The target was an RNA-binding protein from the Nitrosopumilaceae, or possibly one domain of it. The binding site lay mostly on its strands, including the stretch from which a run of acidic side chains projects.

Target sequence: MCRMKIIIKNGESIKEYHDASDVSVLPKSKLVRTFTEDGSLIEEFKLLDKKITLDDDLENDETEIVVTLDVTK

The starting binder was an antibody Fv: VH: EVQLVESGGGLVQPGGSLRLSCAASGFTSSKNFTHWVRQAPGKGLEWVASIFTKEALTYYADSVKGRFTISADTSKNTAYLQMNSLRAEDTAVYYCARRDFDTKPDYWGQGTLVTVSS VL: DIQMTQSPSSLSASVGDRVTITCRASQSISNNLAWYQQKPGKAPKLLIYSASSLQSGVPSRFSGSRSGTDFTLTISSLQPEDFATYYCQQDRQAPLTFGQGTKVEIK

Modelled complex:
Amino acid sequence: MCRMKIIIKNGESIKEYHDASDVSVLPKSKLVRTFTEDGSLIEEFKLLDKKITLDDDLENDETEIVVTLDVTK
Amino acid sequence: EVQLVESGGGLVQPGGSLRLSCAASGFTSSKNFTHWVRQAPGKGLEWVASIFTKEALTYYADSVKGRFTISADTSKNTAYLQMNSLRAEDTAVYYCARRDFDTKPDYWGQGTLVTVSS
Amino acid sequence: DIQMTQSPSSLSASVGDRVTITCRASQSISNNLAWYQQKPGKAPKLLIYSASSLQSGVPSRFSGSRSGTDFTLTISSLQPEDFATYYCQQDRQAPLTFGQGTKVEIK
Repeated sequence: MCRMKIIIKNGESIKEYHDASDVSVLPKSKLVRTFTEDGSLIEEFKLLDKKITLDDDLENDETEIVVTLDVTK
Repeated sequence: EVQLVESGGGLVQPGGSLRLSCAASGFTSSKNFTHWVRQAPGKGLEWVASIFTKEALTYYADSVKGRFTISADTSKNTAYLQMNSLRAEDTAVYYCARRDFDTKPDYWGQGTLVTVSS
Repeated sequence: DIQMTQSPSSLSASVGDRVTITCRASQSISNNLAWYQQKPGKAPKLLIYSASSLQSGVPSRFSGSRSGTDFTLTISSLQPEDFATYYCQQDRQAPLTFGQGTKVEIK
């Protein structure tokens, strides 16, 4: 079982997203977009860096995937 | 039954190019980490590149940045390593490894030999 | 980057010995550590994943444990087929990093 969290860091601003449908990552274009629940674009960022970490949780037989995106406008 | 099969290795001159393939079968998840790991003759294991396929996020060892490109074709369940500007120190057996998720262990192929020699 | 410091680099042992190999991570990697066995001319074979989970088909004489950033592979009673090189590997984050290896040789 797996769950995913996306963290967008814009300078000191940090926002977490637990629903991947709210964030679109376009690595070739170096873009990150955030959306409202109904699919409207909220913001577009330039992608500066990305990091993926895995956390194997033996108690819950689960892995958490954390995608951290360093961005700018 | 899971299986990874590498192909595309061979003999190439310095400065040349090769493309390695890693064909996967028996995997069911669209989310996976796929890695290339190499082993020079008589040496230990060295990570080369990774791709997180859903988001197409890629990572490279410093020794290969700018020369190698990892990619994936999810419709063919295949990952690739495009190797350009090859050097003698790139000579190694290249393995692919894949983790189809959180709780599944990594699976490895049997390797493909790349020899970079004049 | 996360460095994996594996020890010893080699050891000599007899069939039936208890063998212990350690890896230390330079920072927390949670349980994201695997142990591999490799024989000459062969691909690495996974023994332990997630620090302590035994891979299917691997004999129960192999076990893994974690204390903080220190990880241990134990072979409770060494068998003739266990003479090989062993590697630890963290899969917490890229760059994925391996220990330097431990060659287990017949005494």

All structures and effects on binding described here were computed, and none was measured. Numbering runs sequentially along each chain, without an antibody numbering scheme. Binder residues are marked heavy or light, and unmarked residues belong to the target. Each substitution was made on the best design so far and compared with it.

The first trial, heavy p.Phe101Arg in CDR-H3, was predicted to be detrimental. The phenylalanine had rested against the target's Cys2 and Ile65. Arginine instead formed a salt bridge with Asp56, the binder shifted, and heavy Phe33 and heavy Leu57 lost touch with Ile52. The new charge pair apparently did not repay the lost hydrophobic packing, and the starting design stayed.

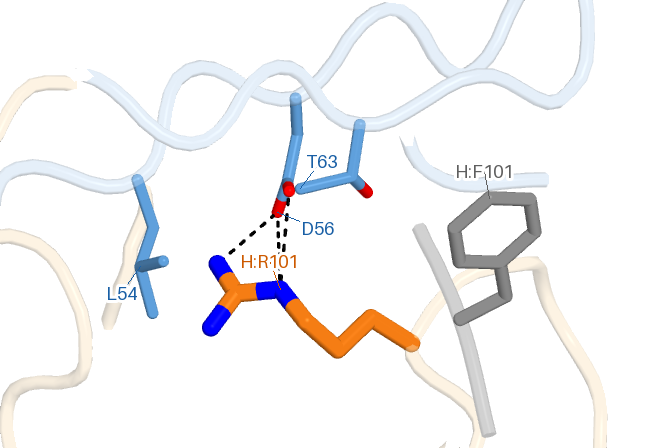
Heavy p.Phe101Arg near target Leu54, Asp56 and Thr63, with the old binder laid onto the new pose; close-ups show the old side chain in gray, the new in orange and target residues in blue. Dashes in these pictures mark polar contacts in a single prediction; the text counts only contacts that most of the models share.

With heavy p.Phe33Tyr in CDR-H1, predicted affinity fell sharply. Phenylalanine had lain against Ile52 and Leu54, whereas the variant could not be placed reliably on the target, so its contacts are unknown. Tyrosine adds only a hydroxyl, which may have found neither room nor a partner among these nonpolar side chains.

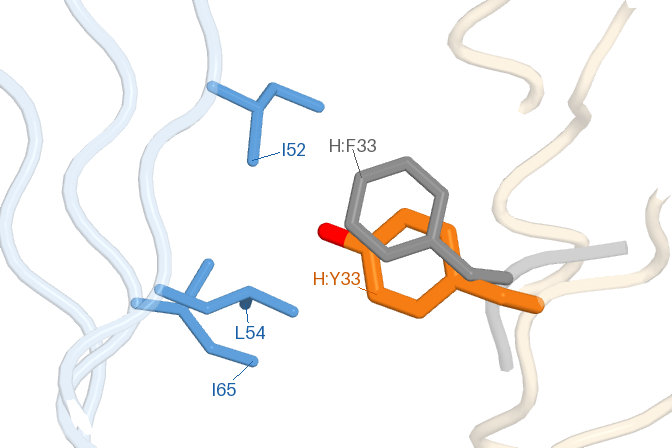
Heavy p.Phe33Tyr, laid onto the earlier design's pose, with target Ile52, Leu54 and Ile65.

Light p.Ser53Ile, in CDR-L2, seemed to leave modelled affinity about where it was. Serine had only grazed Leu58, and isoleucine made fuller contact with it. A little more nonpolar contact at this edge was apparently worth little, and the substitution was not kept.

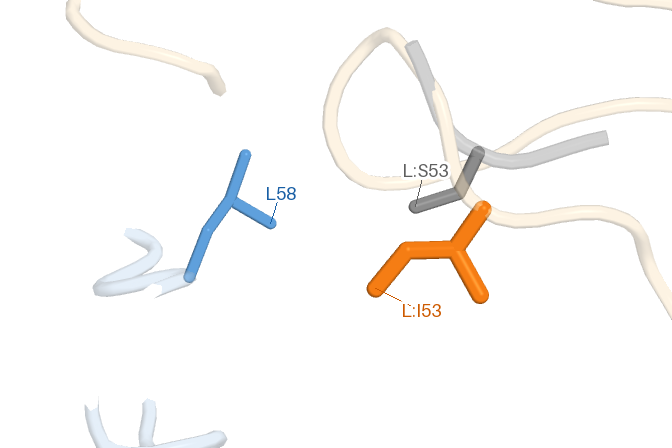
Light p.Ser53Ile beside target Leu58.

The sequence containing light p.Ser30Ile, in CDR-L1, was predicted to bind more loosely. Serine had hydrogen-bonded to Asp55, while isoleucine, which has no polar group to offer a carboxylate, made no lasting contact. Heavy Phe52 and heavy Leu57 also came away from Ile52, suggesting that this small polar link helped to seat the whole binder.

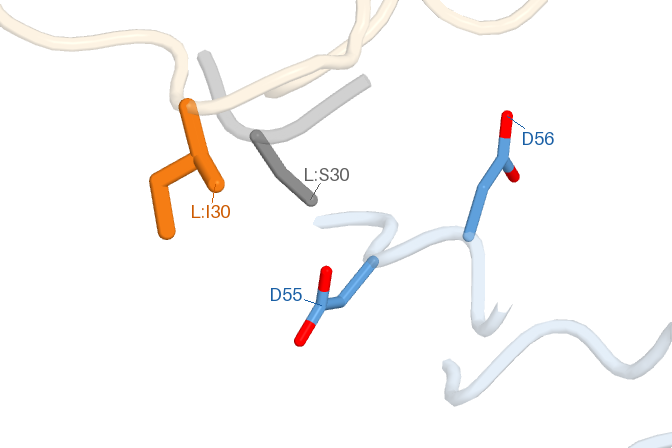
Light p.Ser30Ile with target Asp55 and Asp56.

Heavy p.Tyr59Phe, in CDR-H2, probably made a better binder, according to the prediction. Tyrosine had lain against Lys50 and Ile52 and hydrogen-bonded to the Ile52 backbone. Phenylalanine gave up that bond, kept the packing and also touched Lys51. Burying a hydroxyl means stripping water from it, and the bond may not have covered that cost. This variant became the best design so far.

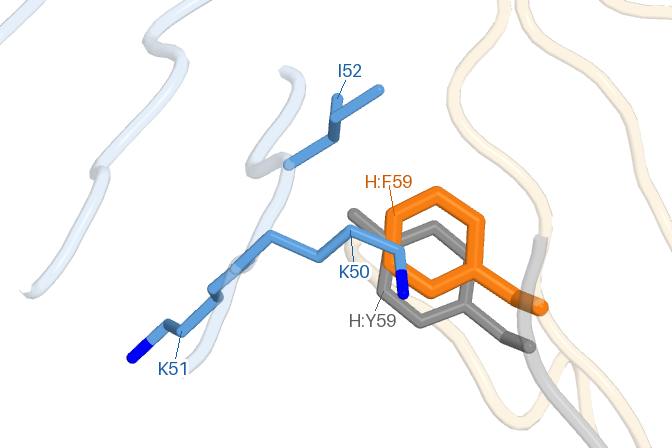
Heavy p.Tyr59Phe with target Lys50, Lys51 and Ile52.

The computed verdict on light p.Asn32His, in CDR-L1, was strongly unfavorable. Asparagine had fitted against Asp55 and Asp56, hydrogen-bonding to the backbone of Leu54 and to both the backbone and side chain of Asp56. With histidine, no dependable arrangement of the complex emerged. Although polar, its ring probably could not reproduce the geometry of the small amide.

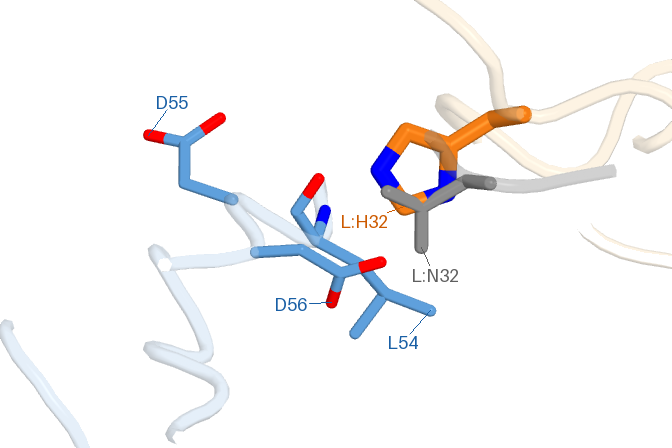
Light p.Asn32His with target Leu54, Asp55 and Asp56.

At the same position, light p.Asn32Phe greatly decreased predicted affinity. The ring touched Leu54, Asp55, Asp56 and Thr63 but could make none of asparagine's hydrogen bonds. Heavy Arg99 also lost its links to Asp56 and Thr63. Taken with the histidine result, this suggested that the spot required a compact, precisely placed polar group, so asparagine remained.

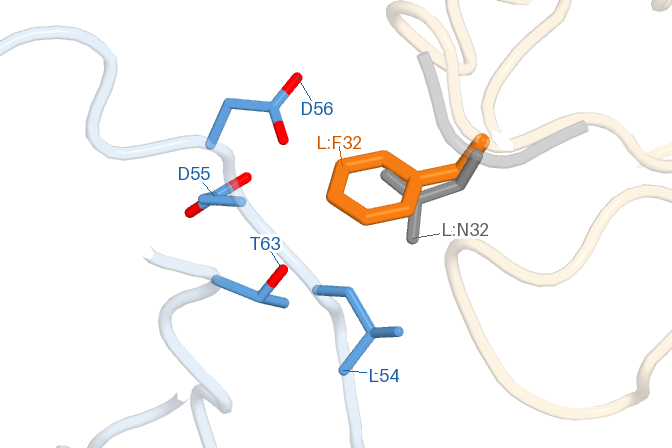
Light p.Asn32Phe with target Leu54, Asp55, Asp56 and Thr63.

It appeared that light p.Arg92Met, in CDR-L3, left predicted affinity essentially unchanged. Methionine preserved the contact with Thr53 and the backbone-to-backbone hydrogen bond with Leu54, but lost arginine's additional bond to that backbone and its salt bridge with Asp55. The charge seemed dispensable, perhaps because water competes well for exposed ion pairs. With nothing gained, arginine stayed.

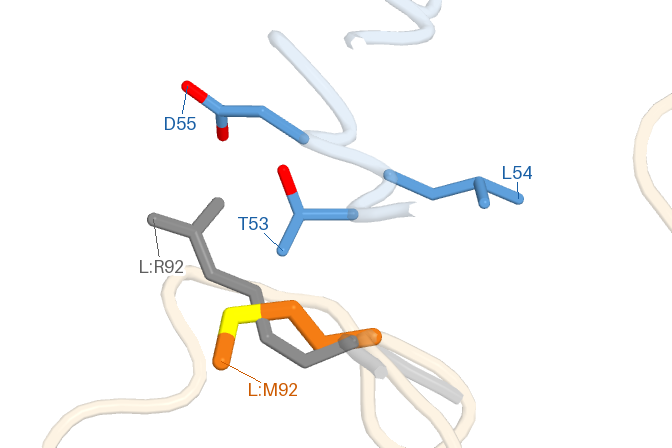
Light p.Arg92Met with target Thr53, Leu54 and Asp55.

The design carrying light p.Ser53Arg was expected to bind more tightly. Where serine had just brushed Leu58, arginine lay against it, hydrogen-bonded to its backbone and reached Asp61 to form a salt bridge. Since isoleucine had touched Leu58 without benefit, the polar interactions were the likelier source of the gain. Light Arg53 joined heavy Phe59 in the best design so far.

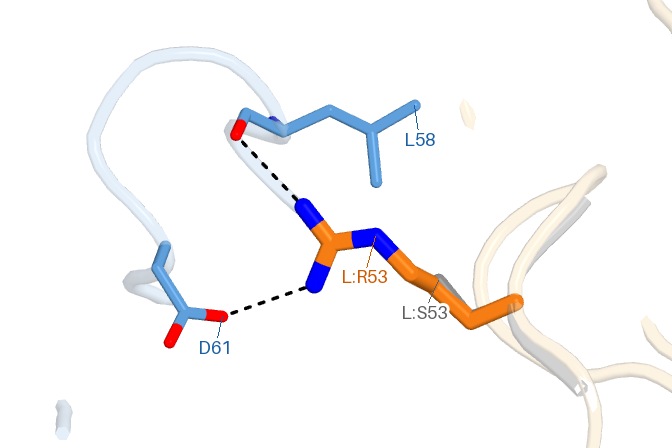
Light p.Ser53Arg with target Leu58 and Asp61.

Heavy p.Leu57Phe, in CDR-H2, gave what was predicted to be a much worse binder. Leucine had touched Ile52, whereas the ring moved to Met4, Ile6, Val25 and Val67. Meanwhile light Asn31 lost its bond to the Asp56 backbone, and light Arg53 lost its salt bridge with Asp61. Reaching that hydrophobic patch from here may have pulled the light chain out of register.

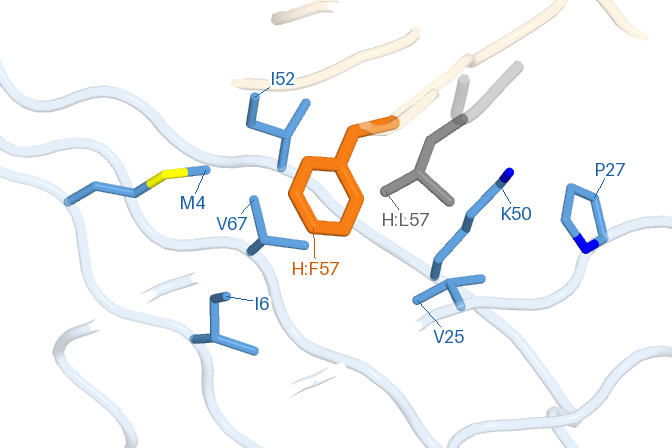
Heavy p.Leu57Phe with target Met4, Ile6, Val25, Ile52 and Val67.

Heavy p.Asp102Asn, in CDR-H3, was computed to be inconsequential. Both side chains made only glancing contact with Met1, so removing the negative charge probably mattered little this far out on the rim. Aspartate was retained.

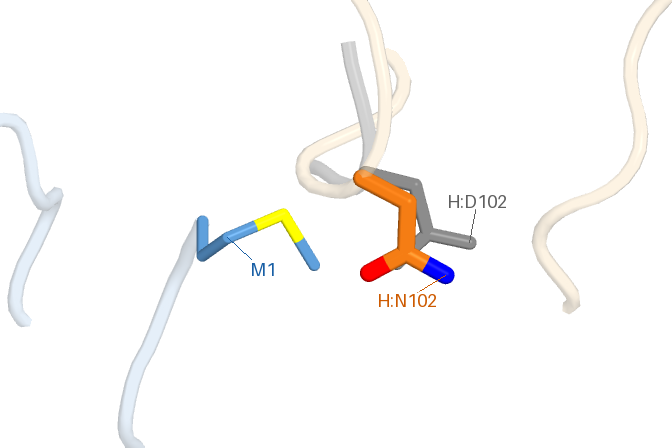
Heavy p.Asp102Asn near target Met1.

The reversion heavy p.Phe59Tyr lowered predicted affinity. Tyrosine touched Lys50, Lys51 and Ile52 just as phenylalanine had, and it restored the bond to the Ile52 backbone, while light Arg53 lost its salt bridge with Asp61. Because both rings now reached Lys51, that contact was unlikely to explain the preference. The hydroxyl itself seemed to be the liability, and phenylalanine stayed.

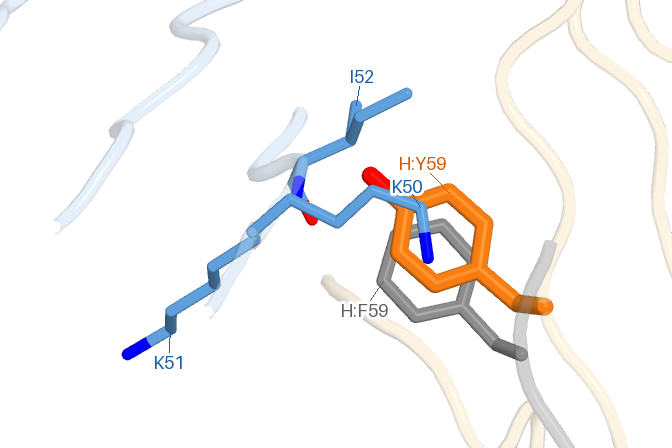
Heavy p.Phe59Tyr with target Lys50, Lys51 and Ile52.

Heavy p.Arg99Tyr, in CDR-H3, appeared to leave modelled affinity far lower. Arginine had formed a salt bridge with Asp56 and a hydrogen bond with Thr63, and tyrosine found no stable partner. Heavy Phe33 also parted from Leu54, and light Asn31 from the Asp56 backbone. Positive charge may have been especially valuable here because light Asp91 lay close to Asp56, a pairing of like charges.

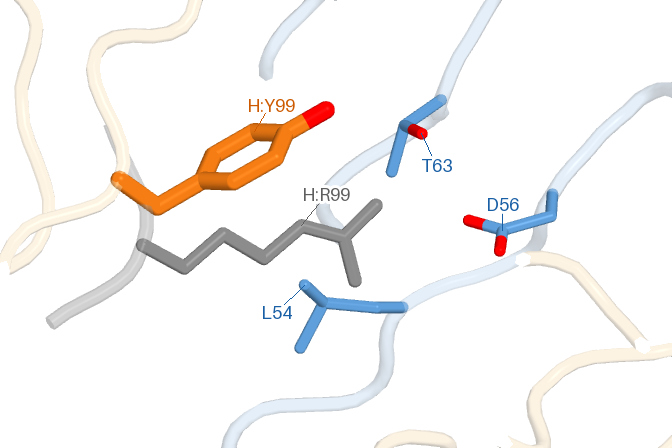
Heavy p.Arg99Tyr with target Leu54, Asp56 and Thr63.

The sequence with heavy p.Asp102Tyr was predicted to bind about as tightly as before. Even this large ring only skimmed Met1, as aspartate had. Acid, amide and aromatic side chains had thus fared alike, suggesting that the position contributed little, and it was left as it was.

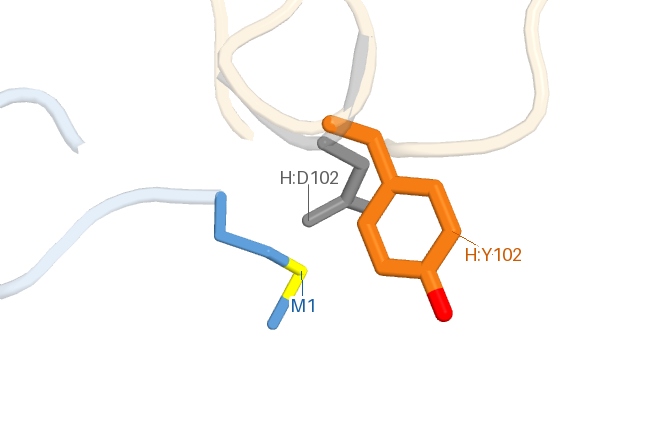
Heavy p.Asp102Tyr near target Met1.

Heavy p.Glu55Phe, in CDR-H2, was probably a stronger binder by the computed comparison. Glutamate had rested against Met4, a poor partner for a charge. Phenylalanine settled on Ile6, Val25 and Val67, and heavy Phe52 gained contact with Val67, although heavy Phe59 left Lys51 and heavy Phe101 left Leu54. This was much the same patch that a ring at heavy 57 had reached, but position 55 apparently offered a less disruptive approach. The substitution was carried forward.

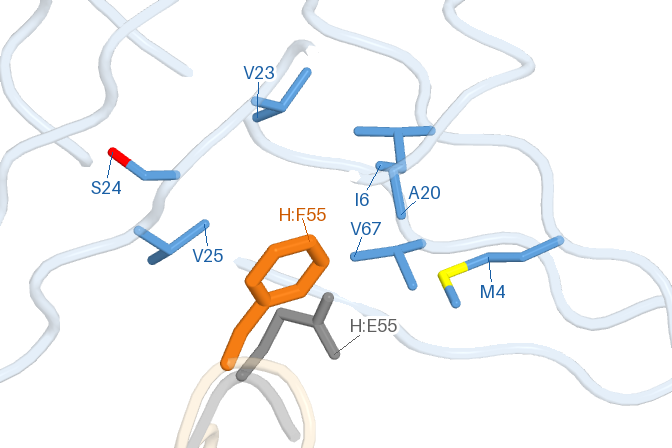
Heavy p.Glu55Phe with target Met4, Ile6, Val25 and Val67 among the surrounding residues.

Light p.Ser50Leu, in CDR-L2, was predicted to be highly detrimental. Serine had sat against Asp56 and hydrogen-bonded to it. Leucine touched Asp56 and Leu58 but offered no such bond, and light Ser30 and light Asn31 lost their bonds to Asp55 and the Asp56 backbone. A bulky nonpolar group beside the carboxylate probably unsettled the surrounding polar network.

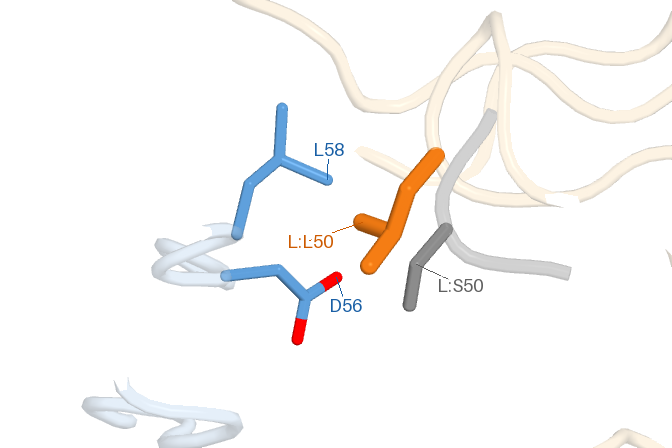
Light p.Ser50Leu with target Asp56 and Leu58.

With light p.Arg92Gln, predicted affinity roughly matched that of the best design so far. Glutamine lost the Thr53 contact and the Asp55 salt bridge, keeping only the backbone-to-backbone bond with Leu54. That bond had survived with methionine too, so the main chain probably mattered more here than the side chain. Arginine was again retained.

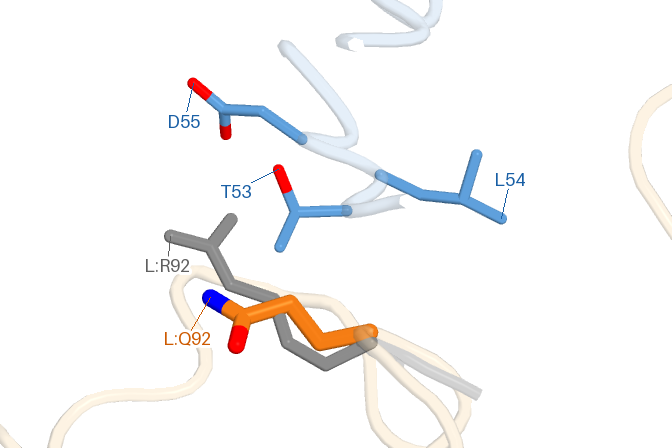
Light p.Arg92Gln with target Thr53, Leu54 and Asp55.

Heavy p.Phe52Val, in CDR-H2, seemed to leave predicted affinity much lower. Phenylalanine had spanned Met4, Ile52 and Val67, while the shorter valine scarcely reached Met4 and Ile52. Neighboring binder side chains rearranged, and heavy Arg99 lost its hold on Asp56 and Thr63. Being hydrophobic was apparently not enough without the bulk to fill this space.

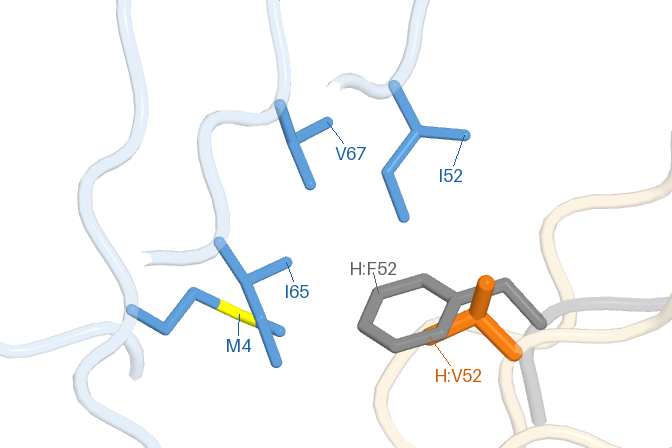
Heavy p.Phe52Val with target Met4, Ile52, Ile65 and Val67.

The best design overall combined heavy p.Glu55Phe + heavy p.Tyr59Phe + light p.Ser53Arg. It was predicted to bind far better than the starting design, and its interface was modelled with confidence.

Final sequence: VH: EVQLVESGGGLVQPGGSLRLSCAASGFTSSKNFTHWVRQAPGKGLEWVASIFTKFALTFYADSVKGRFTISADTSKNTAYLQMNSLRAEDTAVYYCARRDFDTKPDYWGQGTLVTVSS VL: DIQMTQSPSSLSASVGDRVTITCRASQSISNNLAWYQQKPGKAPKLLIYSASRLQSGVPSRFSGSRSGTDFTLTISSLQPEDFATYYCQQDRQAPLTFGQGTKVEIK

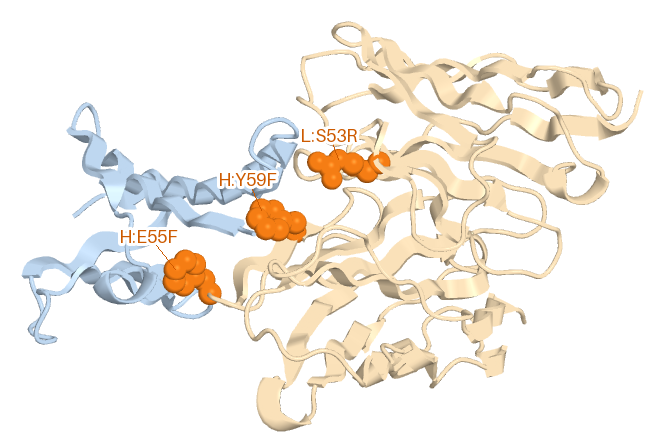
The whole final complex, with the target in pale blue, the binder in pale orange and the side chains that differ from the start as orange spheres.

The predictions favored a binder that met the two parts of this site with different chemistry. On the hydrophobic face, they favored phenylalanines along the heavy chain: at 33 against Ile52 and Leu54, at 52 across Met4, Ile52 and Val67, at 55 over Ile6, Val25 and Val67, at 59 beside Lys50 and Ile52, and at 101 against Cys2 and Ile65. They disfavored a hydroxyl on the ring at heavy 33 or 59, a small side chain at heavy 52, arginine at heavy 101 and a ring at heavy 57.

Around Asp55 and Asp56, they favored small hydrogen-bonding side chains, namely light Ser30, light Asn32 and light Ser50, together with the positive charge of heavy Arg99. Bulky or nonpolar replacements there are the ones to avoid, even when they touch more of the target. Light 53 did best with arginine, which bonded to the Leu58 backbone, although its salt bridge with Asp61 was absent from the final model. Light 92 and heavy 102 tolerated every side chain tried, so the predictions left the most freedom at those positions.